The binder covers a mostly helical surface of a hemerythrin-like domain-containing protein from Desulfovibrio. Aliphatic side chains and methionines form its floor, with a tryptophan at one end and glutamates and arginines along the rim.

Target: MSYIEWSDELSVGYAQLDAQHKVMLEIINELFDSVSHGAGWAAMALIGVRLMEYSQVHFDAEEELMRACDFPGLALHQQEHIRFMEKIRDFMVAVEEGQSTGMLPMELFHFLQSWLAEHIMRMDKEYSVYCRTHQGAA

Starting binder: SELEELEEEFERIKRAAKGSISPEEKKRLMEELIAILERLAENPPDTPETQRLVRKVVRLLLELPFN

A model of the two together, with the target as the first chain:
Amino acid sequence: MSYIEWSDELSVGYAQLDAQHKVMLEIINELFDSVSHGAGWAAMALIGVRLMEYSQVHFDAEEELMRACDFPGLALHQQEHIRFMEKIRDFMVAVEEGQSTGMLPMELFHFLQSWLAEHIMRMDKEYSVYCRTHQGAA
Amino acid sequence: SELEELEEEFERIKRAAKGSISPEEKKRLMEELIAILERLAENPPDTPETQRLVRKVVRLLLELPFN
């Protein structure tokens, strides 16, 4: 409940992407641990920056795969990636503004937890099935 | 003090970030800003002075896009 743990149900059938999803889960769980231990704003900012950097690398890898296999849902998928990045950016803006107008770190954790699990199980599996069945025909 | 050192380092980075900078220089400055956050996170005290520096660092990081 408090943590997202990896399970094989989350696999999208690409070892590199599965490894990247595991890293994203680890960073998201670090946010929870940091909030639970009363970590200062420096630690929160650091986790936010690591999430932004790593998520961009991961989303670029997913989008390149979708582009290479001509996945018809690429644009819709990119919109969800943008929504994710915007949420992290909103958190960082709240840190910069001193918290009075921003999202709480626990609120960010719950959004990220729910978003990642739903995104993998619905949207990532769609492209992975499509790309494997259309790449394998070559 | 360590805070004073970090504030001086931040001001150097901020001056270096002014104007047109190459993508390679941007990446180096972002890594230096992240290093400041890492050092601030190692010290548990969350003083108003520390929070102010964190906010300054975050503001500059948000101005250096991750694209």

The binder's second helix lies along target A42 to V49, its third reaches target W41 and R89 to E96, and its tail meets target M52 and E53. All structures and binding effects here are computed, and nothing is measured.

The first design, M30I+Q51I, outperforms the start in silico and becomes the current lead. In helix 2, I30 grazes target E53, where methionine had no lasting partner. In helix 3, I51 replaces an amide with hydrocarbon against target W41, plausibly a better match for an indole. Binder D46 and R55 also gain hydrogen bonds to the target backbone, at W41 and E96 respectively.

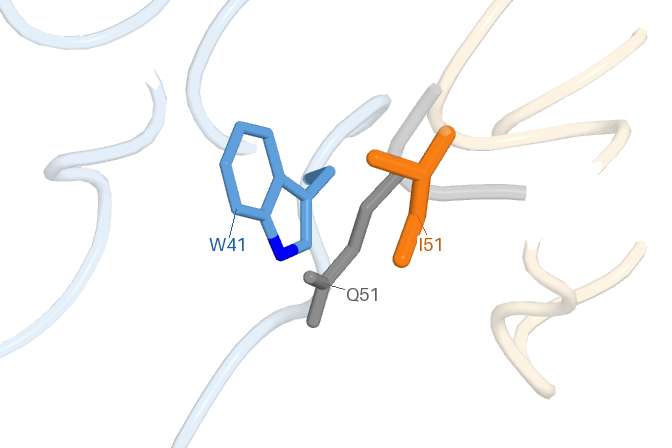
Q51I beside target W41, with the old side chain gray, the new one orange and target residues blue. These views use one predicted model apiece and draw its polar contacts as dashes; the discussion ignores those that don't recur across predictions.

For A41W+V58W+L61I, the predicted effect is strongly negative. The original residues meet target A42, A43, V49, M92 and E96, but the variant cannot be placed reliably. Two indoles replacing small side chains may crowd the helices apart.

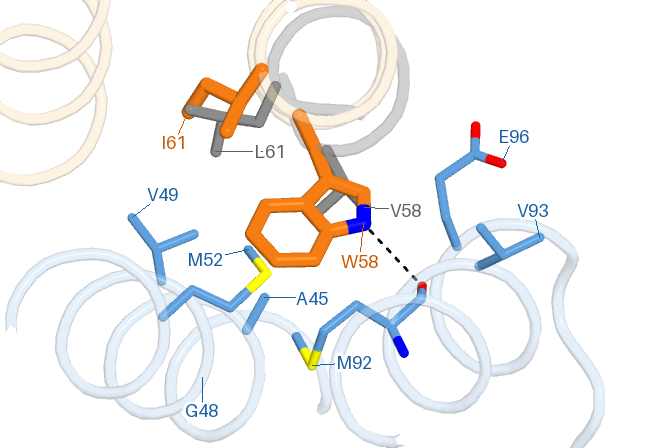
V58W and L61I near target V49, M92 and E96.

L40V+R59N underperforms in silico. V40 in helix 2 sits more snugly against target A42, and N59 in helix 3 adds a hydrogen bond to target E96, so the contacts do not explain the decline.

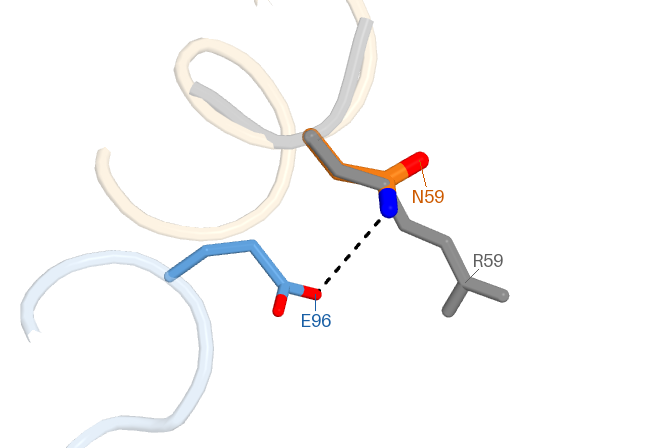
R59N beside target E96.

With L61A+F66W, the design is more likely to bind, by the model, and both changes join the current lead. A61 largely withdraws from target V49, while W66 in the tail leaves that valine but keeps target M52, E53 and Q56. Helix 2 gains contact with target L46, V49 and E53, suggesting that the pair lets the binder settle differently.

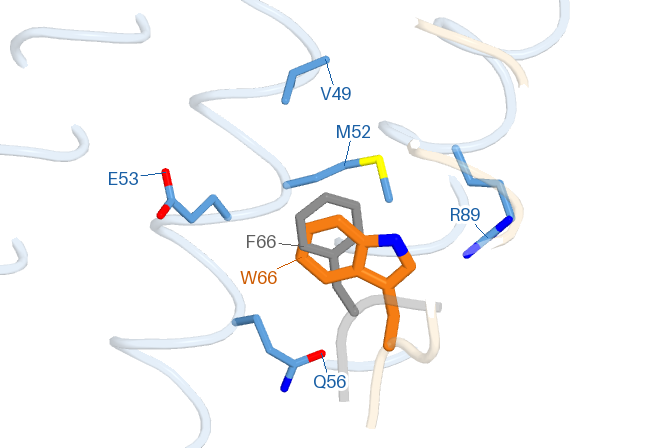
F66W near target M52, E53 and Q56.

E31K+L40V+I51F has a negative predicted effect. K31 in helix 2 turns a like-charge pairing with target E53 into a salt bridge, and V40 only skims target A42. F51 stays on target W41, but binder D46 loses its hold there, which may outweigh the new bridge.

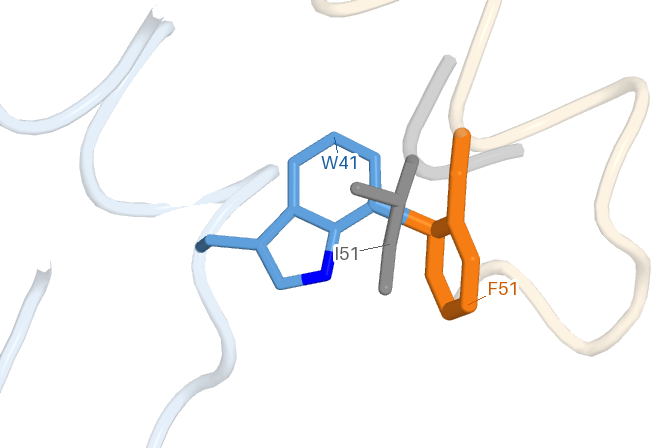
I51F beside target W41.

I30Y+I34Y underperforms badly in silico. Y30 gives up target E53, and Y34 loses target V49 despite hydrogen bonding to target R50. Aromatic rings probably fit this face of helix 2 less well than isoleucines.

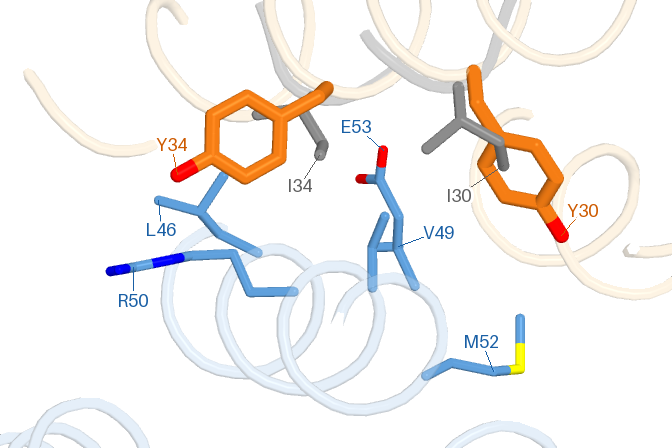
I30Y and I34Y near target L46, V49, R50 and E53.

By the model, V58R+L62D+W66Y is far less likely to bind. R58 and D62 form salt bridges with target E96 and R89, but position 62 abandons target M52, M92 and V93, and Y66 disengages. Ion pairs seem a poor trade for that nonpolar burial.

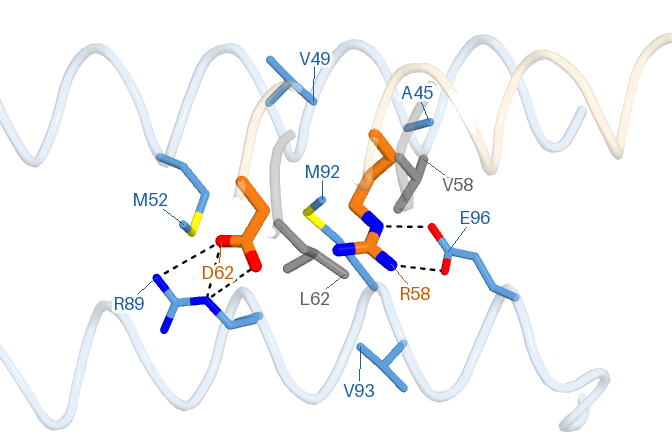
V58R and L62D near target R89, M92 and E96.

The predicted effect of L37T+L40D+R59Q is sharply negative. The shorter T37 keeps target L46 but loses target A45 and V49, and D40 finds no partner. Q59 exchanges a salt bridge to target E96 for a hydrogen bond. Both nonpolar cover and charge pairing appear to suffer.

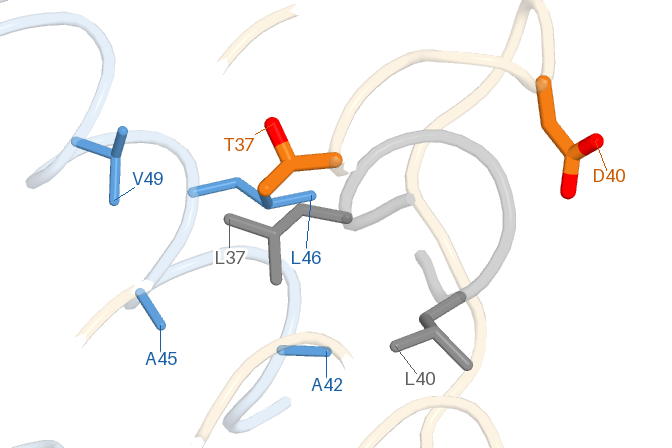
L37T and L40D near target A42, A45, L46 and V49.

D46W+L62W leaves the design much less likely to bind, by the model. Binder D46, in the loop before helix 3, holds the target W41 backbone, and L62 nestles among target M52, R89, M92 and V93. With tryptophans, perhaps too bulky here, no dependable arrangement emerges.

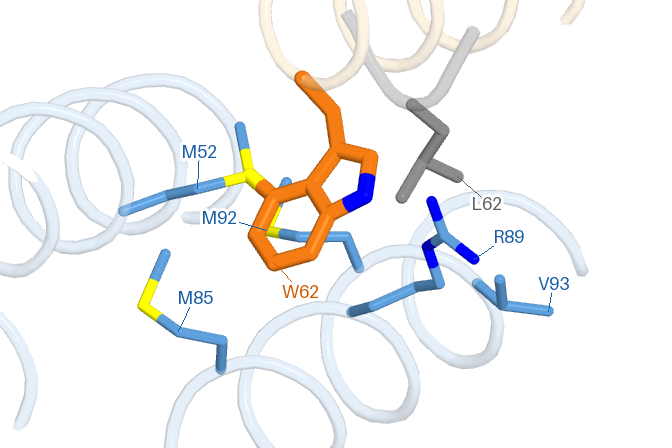
L62W near target M52, R89, M92 and V93.

In silico, L37Y+A41W+V58I underperforms by a wide margin. All three changes enlarge side chains facing target A42 or A45, where the helices presumably approach closely. The variant's placement is uncertain, so crowding remains an inference.

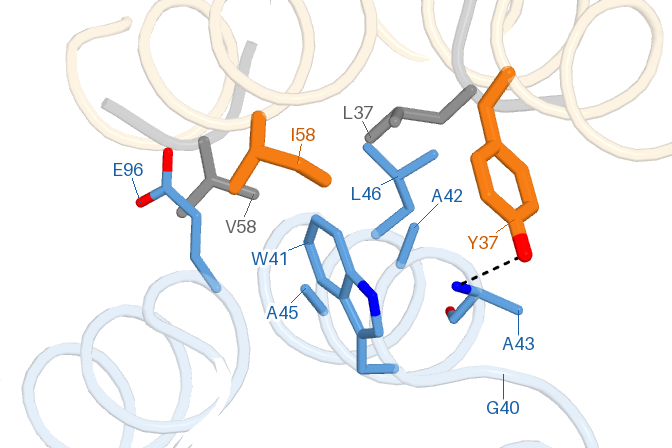
L37Y and V58I near target A45, L46 and E96.

I30N+E38D has a large negative predicted effect. Both helix 2 positions nearly let go, N30 of target E53 and D38 of target L46. Aspartate keeps glutamate's charge, so any cost at 38 more likely concerns reach.

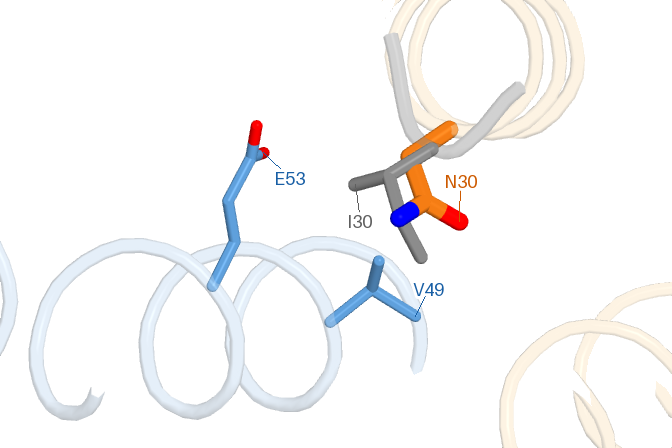
I30N near target V49 and E53.

A16E+I34T+L62I is much less likely to bind, by the model. Position 16, in helix 1, stays outside the interface. T34 loses target V49 and R50, while I62 loses target M52 and the backbone hydrogen bond to target R89, suggesting that size and branching matter.

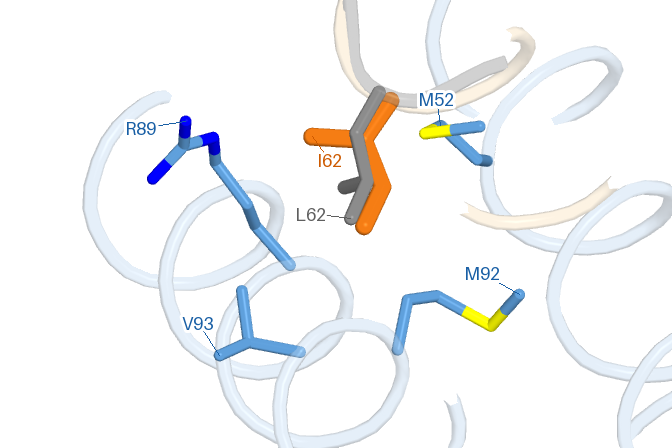
L62I near target M52, R89, M92 and V93.

I30L+R55A heavily underperforms the current lead in silico. L30 still meets target E53, but A55 in helix 3 cannot supply arginine's hydrogen bond to the target E96 backbone, a plausible cost. Binder I51 also slips off target W41.

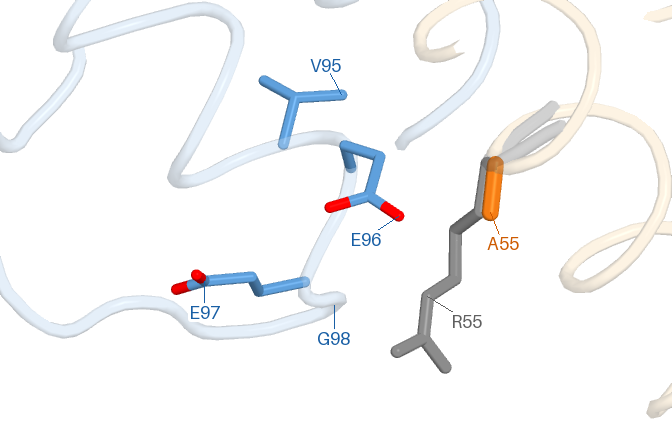
R55A beside target V95 to G98.

With D46V+R55L, the predicted effect is strongly negative. V46 leaves target G40 and W41, while L55 still leans against target E96. Both hydrogen bonds to the target backbone disappear, as hydrocarbon side chains cannot make them.

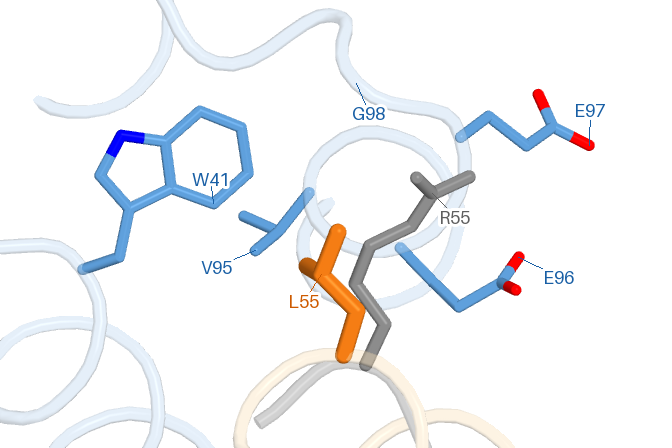
R55L near target W41 and E96.

E31F+V54H+A61K makes binding far less likely, by the model. No trustworthy complex results. Binder V54 ordinarily touches target W41 and A42, and A61 faces target V49, nonpolar surroundings that may resist histidine and lysine.

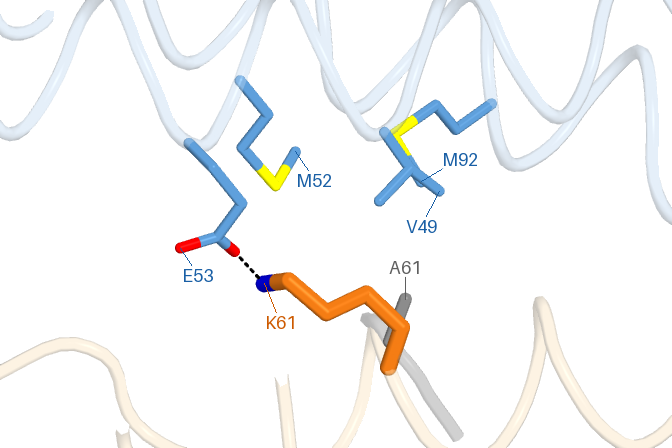
A61K near target V49, M52 and E53.

E38S+I51V+R55V underperforms in silico. V51 keeps target W41, but S38 scarcely reaches target L46, and V55 touches target E96 without the hydrogen bond. The shorter side chains seem to sacrifice useful reach.

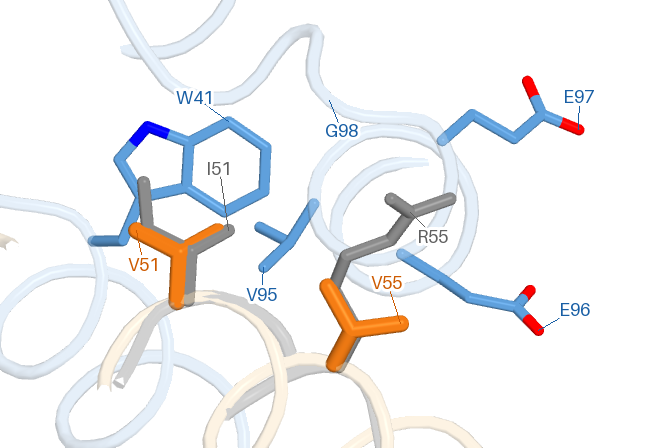
I51V and R55V near target W41 and E96.

For L40F+R55I+R59H, the predicted effect is very negative, and the binder's position becomes uncertain. A ring arrives near target A42, while both arginines engaging target E96 are removed, which probably weakens the modelled grip on that acidic edge.

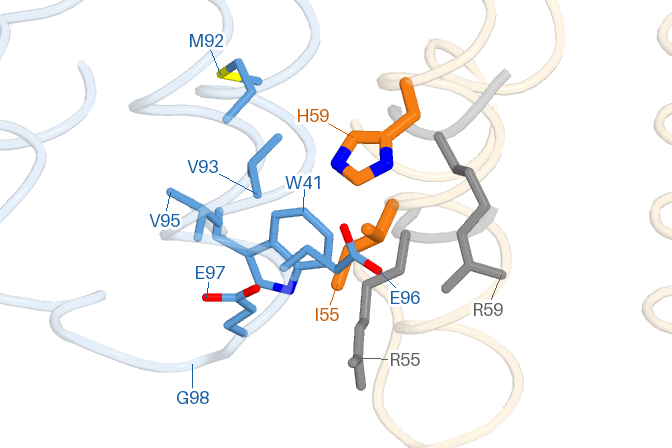
R55I and R59H near target V93, E96 and E97.

V58N+L62D is far less likely to bind, by the model. The variant has no credible docking. In the current lead both positions touch target M92, and burying an amide and a carboxylate there would likely cost them their hydration.

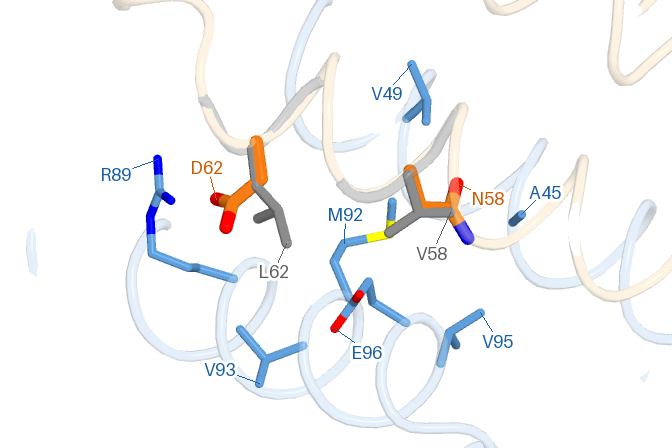
V58N and L62D, laid onto the earlier design's pose, near target R89, M92 and E96.

E38R+V58A+A61V outperforms the current lead in silico and is kept. R38 maintains contact with target L46 despite the like charge of target R50 nearby. A58 trades target A45 and M92 for V95, V61 engages target V49 and M52, and binder R55 adds target G98. Redistributing bulk along helix 3 may improve the fit, though no change is isolated.

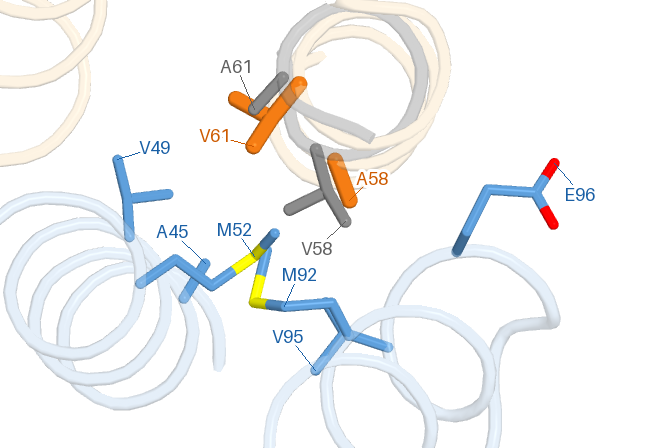
V58A and A61V near target V49, M52, V95 and E96.

The best design overall carries M30I+E38R+Q51I+V58A+L61V+F66W. It far outperforms the start in silico, with a confidently predicted interface.

Final binder: SELEELEEEFERIKRAAKGSISPEEKKRLIEELIAILRRLAENPPDTPETIRLVRKVARLVLELPWN

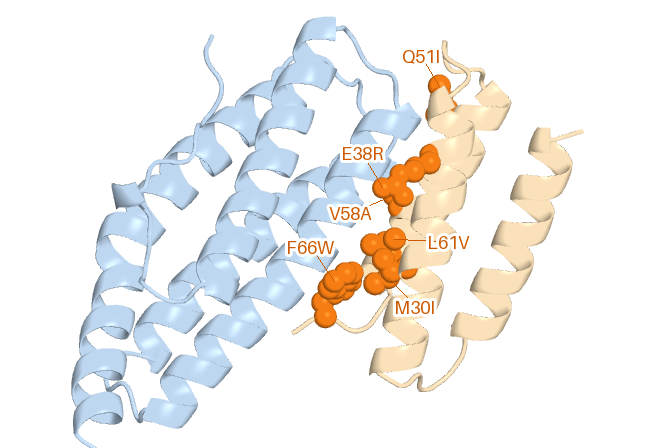
The final complex, with the target pale blue, the binder pale orange and side chains that differ from the start as orange spheres.

The predictions favor an aliphatic center: binder I34 and L37 over target A45 to V49, V54 against target W41, and L62 on target M92 and V93. They favor compact residues at binder positions 41, 58 and 61, with I30, I51 and W66 around the edges and a long side chain at 38. The preferred polar anchors are binder D46 on the target W41 backbone, and R55 and R59 at target E96. Since the changes come in groups, each preference is an inference. The predictions argue against aromatic bulk where the helices meet, polar residues on the nonpolar floor, removal of the anchors, and salt bridges gained at the expense of buried contact.